Engineer: The target is the enterobacterial acyl-[acyl-carrier-protein]--UDP-N-acetylglucosamine O-acyltransferase, with this sequence: MIDKSAFVHPTAIVEEGASIGANAHIGPFCIVGPHVEIGEGTVLKSHVVVNGHTKIGRDNEIYQFASIGEVNQDLKYAGEPTRVEIGDRNRIRRKRHHSSWHSPGRWD

The starting antibody Fv, numbered sequentially along each chain, is: VH: EVQLVESGGGLVQPGGSLRLSCAASGFDDDDLIIHWVRQAPGKGLEWVAYIRSIIGKTSYADSVKGRFTISADTSKNTAYLQMNSLRAEDTAVYYCARQSLPDAYFDAGDNGITLDYWGQGTLVTVSS VL: DIQMTQSPSSLSASVGDRVTITCRASQSISSFLAWYQQKPGKAPKLLIYSASTLQSGVPSRFSGSRSGTDFTLTISSLQPEDFATYYCQQDLDYPLTFGQGTKVEIK

A model of the two together, with the target as the first chain:
Amino acid sequence: MIDKSAFVHPTAIVEEGASIGANAHIGPFCIVGPHVEIGEGTVLKSHVVVNGHTKIGRDNEIYQFASIGEVNQDLKYAGEPTRVEIGDRNRIRRKRHHSSWHSPGRWD
Amino acid sequence: EVQLVESGGGLVQPGGSLRLSCAASGFDDDDLIIHWVRQAPGKGLEWVAYIRSIIGKTSYADSVKGRFTISADTSKNTAYLQMNSLRAEDTAVYYCARQSLPDAYFDAGDNGITLDYWGQGTLVTVSS
Amino acid sequence: DIQMTQSPSSLSASVGDRVTITCRASQSISSFLAWYQQKPGKAPKLLIYSASTLQSGVPSRFSGSRSGTDFTLTISSLQPEDFATYYCQQDLDYPLTFGQGTKVEIK
């Protein structure tokens, strides 16, 4: 179900069964799988893929090219579906090999 | 480098109007979340309103609902506070402040509404 | 609305003293509490968020802790630059609410 206040860009694919909360924003070329829940006010920028059994909370910002909800190819885990939960008010970036986040000085 | 600059304060009569601006610069985010917090002379801090610029989401303190309107111009990285029907108790220094949005990659929890950068404030005096 | 009751309203201390400021929430706010420092004529500055996490660049003499709905800001050894007013803020939900403030003065 897509809340009537949510924005879904015409190029995005929101599969039947997905839940999109109030004031959520699904940007260009995003894909939202059928078992995904997107909370109120969460923004998917562009080219974001959210698949699997994934629940994303409120007021997040999901950066371009992020991929959330991996399909587990390891047969040792085949007995249970992978579940992903992301809380509220995070900035979620694409996975990076170099994790040198900017850490500006805020205390002089 | 990172700055929030308020402007538009001044002296105004009760019942009058004033528009404050909060210009943001040096931020690496395109999802700017701006709050107004005021402080009456010799008093504590009072939250007034916020806007999340990318989606236009807003909220107001009960003391200002119906009189104040917050808006944003994302092309200028600027938030505005339109204050109408001003009262003596609205006399305060008005600060704009940015809400933190912490970076995460995999295991992301819940985050609070934390104000990590503040402007220097602009004084609004409402007197007859 | 979530009310924050801060104590004491003021205190006098000497350089080197251990200073403790408390803040109580009117309901559970988990760890969604921030501490700010404000010097006269200046904007508040964030010291601590999530009850106990130091903001980048904040000296290690500052610490925060939580016990239920009671929160504590501690300055382990007061320095001359720490004379200021301190505010707690619940940052769980709107309307955001602050404690009344604690003015720390030099003895």

Where does it sit?

Analyst: Heavy-chain CDR-H3 runs along target residues G87 to R93, while CDR-H1 and CDR-H2 face a charged patch that includes target E40, K45, D59 and E61. All structures and outcomes here are model predictions, untested by experiment.

Engineer: What does light-chain S56→E do in CDR-L2?

Analyst: Predicted affinity is essentially unchanged. Neither side chain makes a lasting contact with the target, so the added charge seems to have no partner.

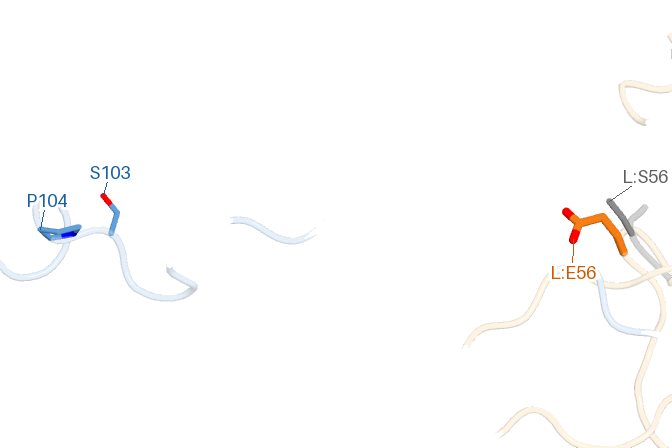
Light-chain S56→E with target S103 and P104, showing the old side chain in gray, the new one in orange and target residues in blue. Only one of the repeated predictions is pictured each time, with dashes for its possible hydrogen bonds; some don't hold up in repeat predictions, and the text doesn't count them.

Engineer: And heavy-chain L101→T, in CDR-H3?

Analyst: It comes out far behind in the prediction. Leucine lies against target R89, N90 and R91, whereas the threonine design has no reliable placement. A shorter, more polar side chain probably cannot cover that surface.

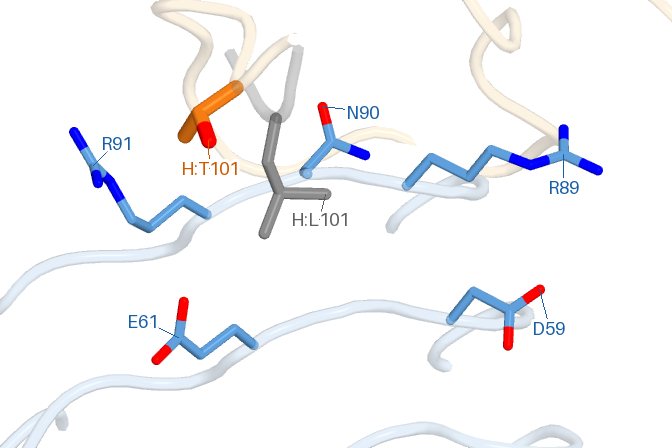
Heavy-chain L101→T, laid onto the earlier design's pose, with target E61, R89, N90 and R91.

Engineer: What about heavy-chain A108→Y, further along that loop?

Analyst: It is a poorer predicted binder. Alanine rests on target N90 and shares a backbone hydrogen bond with target G87. With tyrosine the binding arrangement is uncertain, but a ring may be too bulky where the backbones come so close.

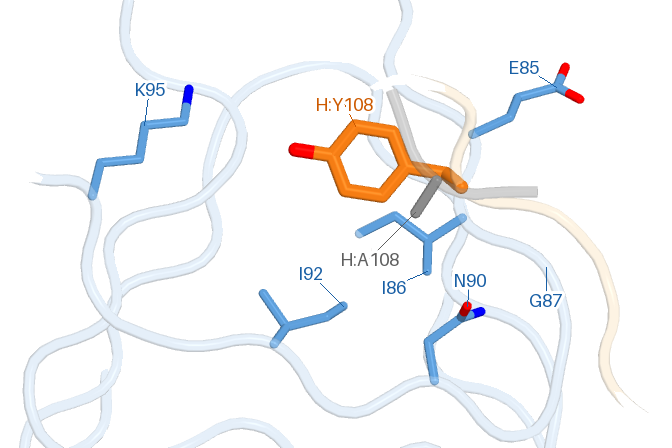
Heavy-chain A108→Y with target I86, G87, N90 and I92.

Engineer: And heavy-chain A108→G?

Analyst: This outperforms the start in silico and becomes the best design so far. Glycine gives up the packing on target N90 but keeps the bond to G87. Elsewhere, heavy-chain L101 now touches target E61, and heavy-chain R52 trades a hydrogen bond to target N60 for a salt bridge with E61. Heavy-chain R98 also nears the like-charged target R91. Taken with tyrosine, this suggests that less bulk lets the loop settle better.

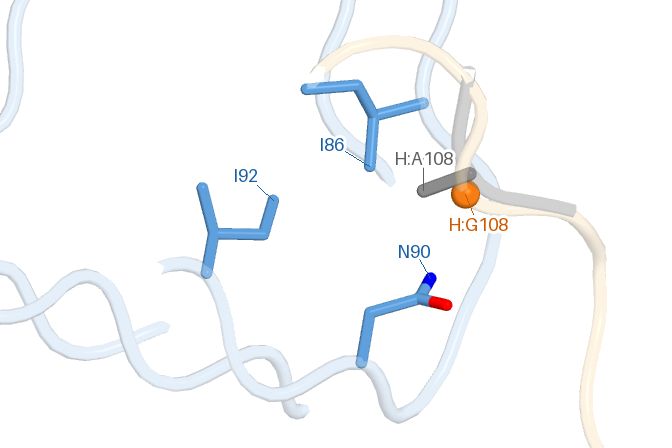
Heavy-chain A108→G with target I86, N90 and I92.

Engineer: Keeping G108, what does heavy-chain A104→H do in CDR-H3?

Analyst: It is strongly disfavored by the calculation. Histidine retains alanine's packing on target N90 and its backbone bond to R91, and adds hydrogen bonds to target N90 and R93. However, heavy-chain L101 loses touch with target E61 and N90, and heavy-chain R52 loses its bridge to E61. The larger residue may displace its neighbors, at a cost that new contacts do not repay.

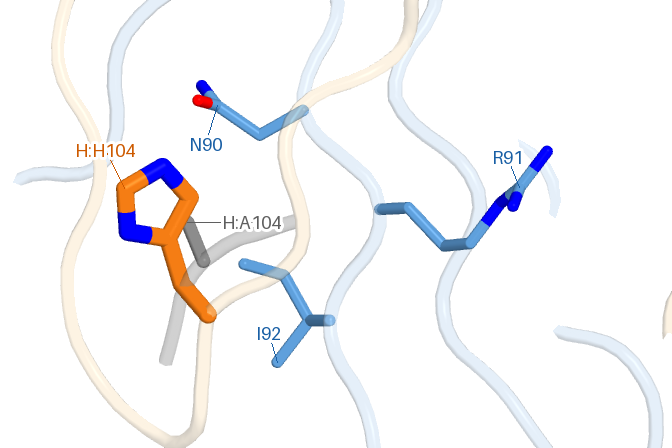
Heavy-chain A104→H with target N90, R91 and I92.

Engineer: How does heavy-chain D110→R fare in the same loop?

Analyst: It is level with the best design so far in the prediction. Aspartate hydrogen-bonds to the backbone of target D88 despite their shared charge, and arginine forms a salt bridge with D88 instead. One interaction may simply offset the other, and D110 stays.

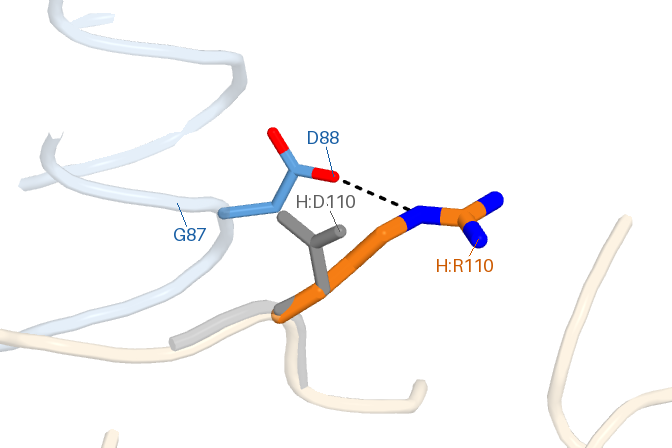
Heavy-chain D110→R with target G87 and D88.

Engineer: What happens with heavy-chain A104→P?

Analyst: Predicted affinity is much lower, and no dependable pose emerges. Proline restricts the backbone and has no amide hydrogen, which could disrupt the pairing alanine makes with target R91. Together with histidine, it suggests this position needs a small residue with an ordinary backbone.

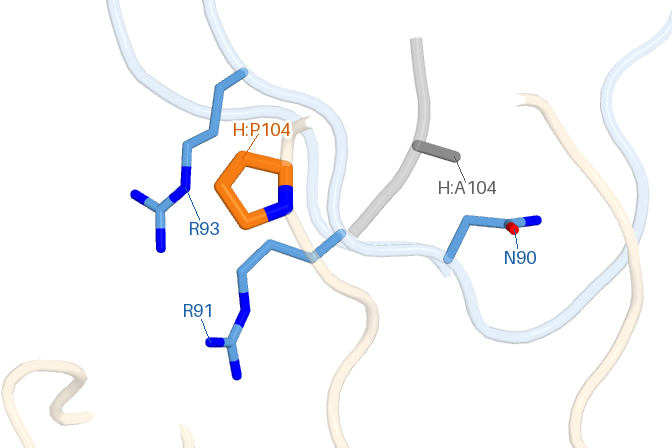
Heavy-chain A104→P, laid onto the earlier design's pose, with target N90, R91 and R93.

Engineer: In CDR-H2, what about heavy-chain I55→L?

Analyst: It underperforms by a wide margin in silico. Isoleucine only grazes target N23, G41 and V43, while leucine settles against target H25 and V43. Meanwhile heavy-chain R52 loses both its packing and its salt bridge with target D59. The different branching may shift the loop, sacrificing a more valuable contact.

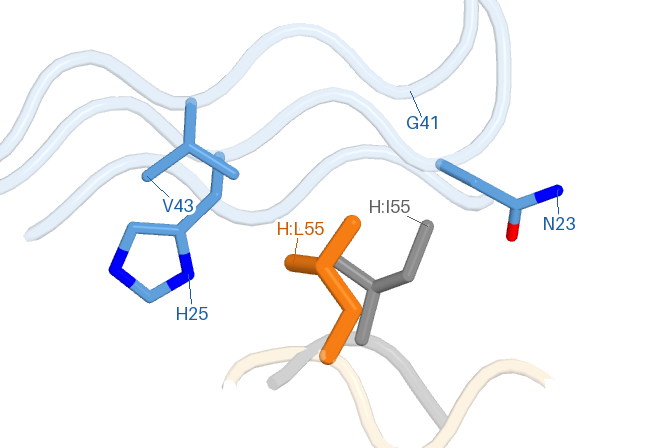
Heavy-chain I55→L with target N23, H25, G41 and V43.

Engineer: And heavy-chain R52→S?

Analyst: The calculation disfavors it. Arginine bridges target D59 and E61, lies against D59 and hydrogen-bonds to the backbone of target G41. Serine holds none of these contacts, presumably because this acidic patch calls for both length and positive charge.

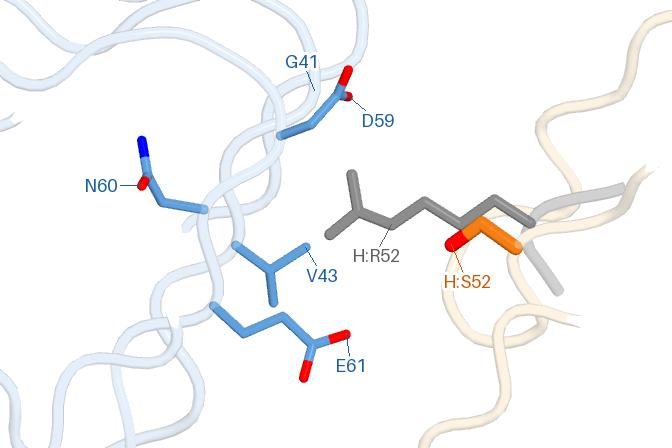
Heavy-chain R52→S with target G41, D59, N60 and E61.

Engineer: What does heavy-chain D31→S do in CDR-H1?

Analyst: It is a better predicted binder, and is carried forward with G108 as the best design so far. Aspartate presses a negative charge against target E61, whereas serine hydrogen-bonds to it. Heavy-chain R52 also regains its bond to the backbone of target N60. Replacing repulsion with a small, neutral hydrogen-bond donor is the likely benefit.

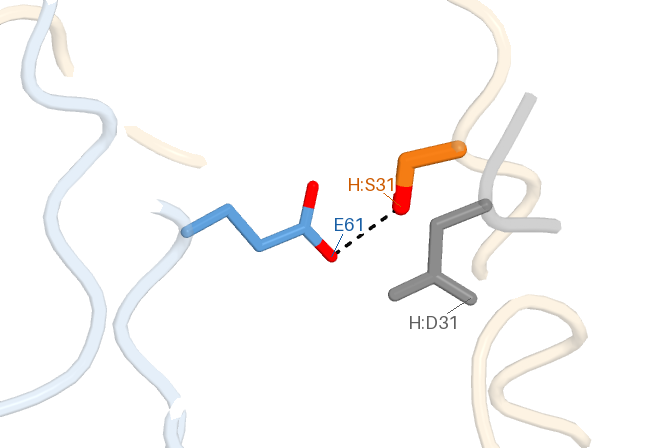
Heavy-chain D31→S with target E61.

Engineer: Next door, what about heavy-chain D30→E?

Analyst: The calculation has no clear preference. Aspartate forms a salt bridge with target K45, and the longer glutamate forms one with target R91 instead. The two basic partners appear interchangeable, so D30 remains.

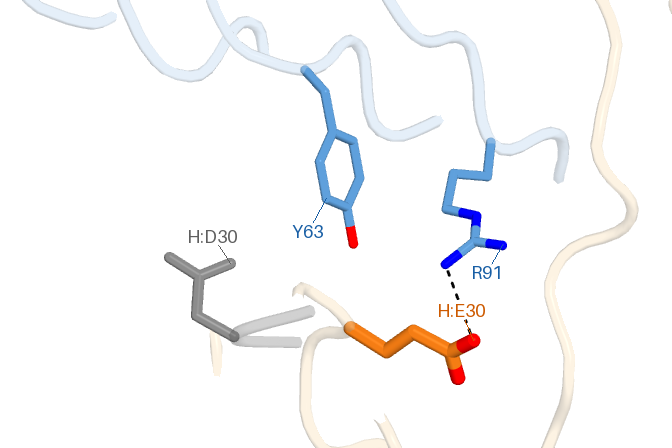
Heavy-chain D30→E, with the old binder laid onto the new pose, beside target Y63 and R91.

Engineer: Back in CDR-H3, how does heavy-chain L101→R compare?

Analyst: It comes out behind the best design so far in the prediction. Arginine keeps leucine's packing on target E61, R89 and R91, adding a salt bridge to E61 and a hydrogen bond from its backbone to R91. But it loses target N90, and heavy-chain D29 ends up near the like-charged E61. A positive charge may also sit poorly between two target arginines. With threonine, this points to a preference for a sizable nonpolar side chain.

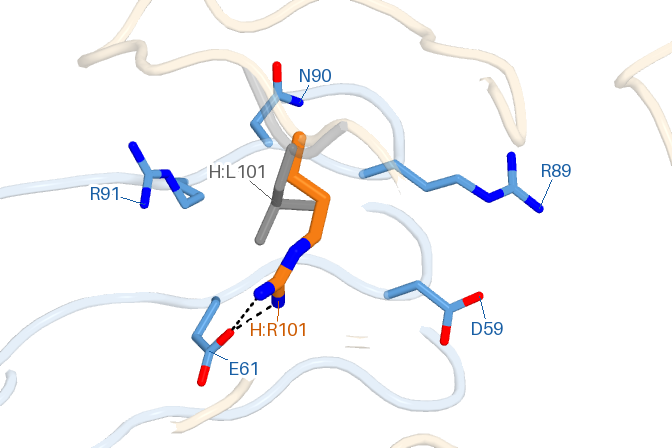
Heavy-chain L101→R with target E61, R89, N90 and R91.

Engineer: And heavy-chain G109→T?

Analyst: Predicted affinity holds about steady, and glycine is kept. Both residues use their backbone to hydrogen-bond with target D88 and N90, which probably explains why a modest side chain makes little difference.

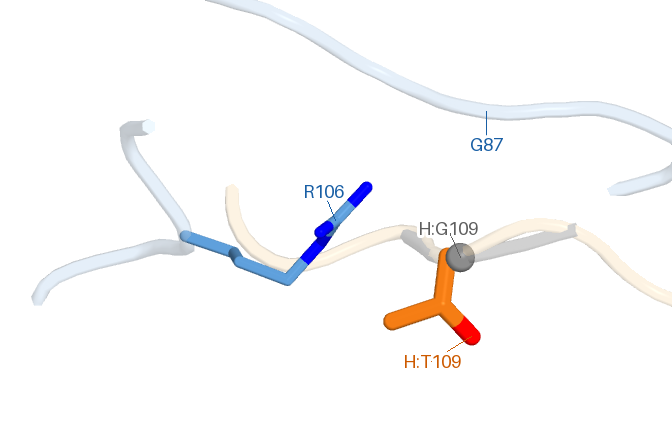
Heavy-chain G109→T with target G87 and R106.

Engineer: What comes of heavy-chain D103→W, also in CDR-H3?

Analyst: It performs about equally in silico. Aspartate's salt bridge with target R91 gives way to packing on target Y63, R91 and R93, and the backbone of heavy-chain L101 gains a hydrogen bond to R91. Aromatic rings pair well with arginine, which may compensate for the lost charge.

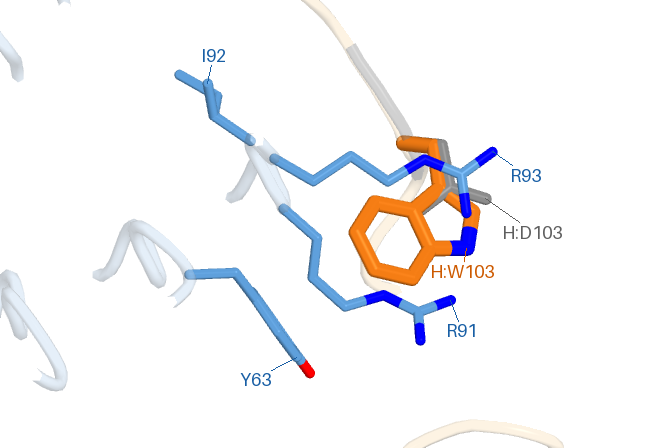
Heavy-chain D103→W with target Y63, R91 and R93.

Engineer: And heavy-chain D103→Y?

Analyst: It too is a comparable predicted binder, so D103 stays. Tyrosine lies against target R91 and R93 in place of the salt bridge, and heavy-chain L101 gains the same bond. This basic surface seems to accept either an acid or a ring.

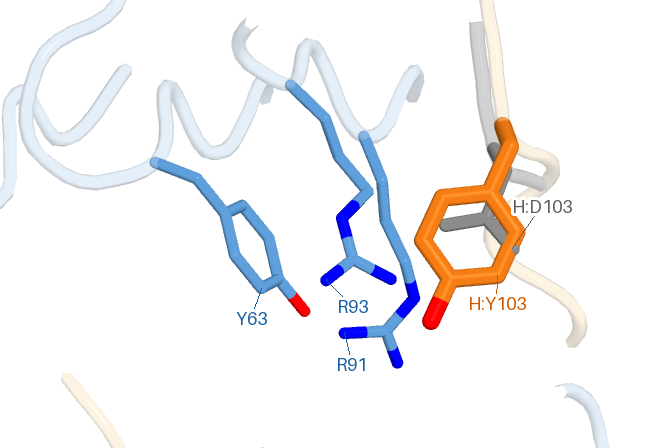
Heavy-chain D103→Y with target Y63, R91 and R93.

Engineer: In CDR-H1, what does heavy-chain D28→E do?

Analyst: It comes out roughly even in the prediction and is not kept. Aspartate bridges target R91 and R93, while glutamate only brushes R93. The contacts do not explain why losing both bridges costs so little.

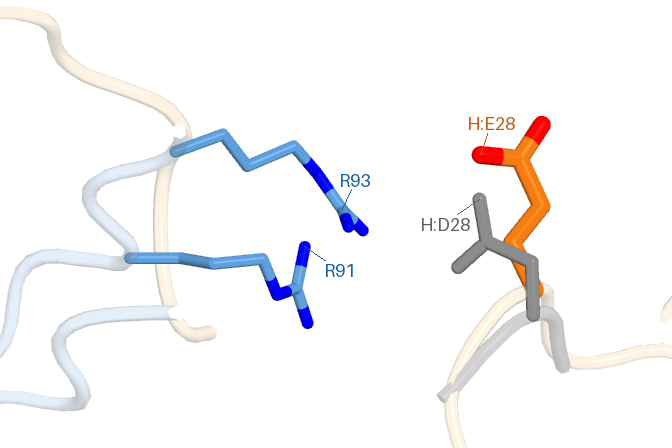
Heavy-chain D28→E with target R91 and R93.

Engineer: Which design is best overall?

Analyst: Heavy-chain D31→S/A108→G. Its predicted affinity is much higher than the start's, with moderate confidence in the modelled interface. Its sequence is: VH: EVQLVESGGGLVQPGGSLRLSCAASGFDDDSLIIHWVRQAPGKGLEWVAYIRSIIGKTSYADSVKGRFTISADTSKNTAYLQMNSLRAEDTAVYYCARQSLPDAYFDGGDNGITLDYWGQGTLVTVSS VL: DIQMTQSPSSLSASVGDRVTITCRASQSISSFLAWYQQKPGKAPKLLIYSASTLQSGVPSRFSGSRSGTDFTLTISSLQPEDFATYYCQQDLDYPLTFGQGTKVEIK

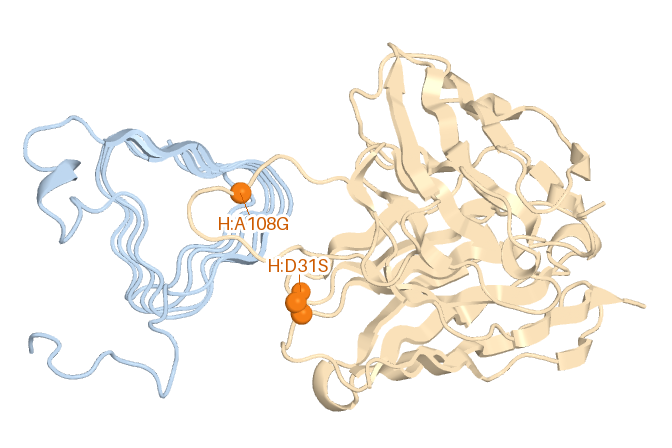
The whole final complex, with the target pale blue, the binder pale orange and side chains that differ from the start as orange spheres.

Engineer: So what does this target want from a binder?

Analyst: The predictions favor a heavy-chain CDR-H3 that pairs its backbone with target G87 to R91, through P102, A104, G108, G109 and N111. Among the residues compared, that loop does best with nonpolar leucine at 101, small alanine at 104 and glycine at 108. The target's acidic D59 and E61 suit a long, positive heavy-chain R52 and a neutral hydrogen-bond donor at heavy-chain 31. Acidic residues in CDR-H1 meet target K45, R91 and R93, though the exact pairing looks flexible. Heavy-chain 103, 109 and 110 also tolerate the changes tried.

The predictions argue against an acid at heavy-chain 31, bulk at 104 or 108, proline at 104, threonine or arginine at 101, and leucine at 55. An added contact appears to be a poor trade when it disturbs heavy-chain R52 or L101.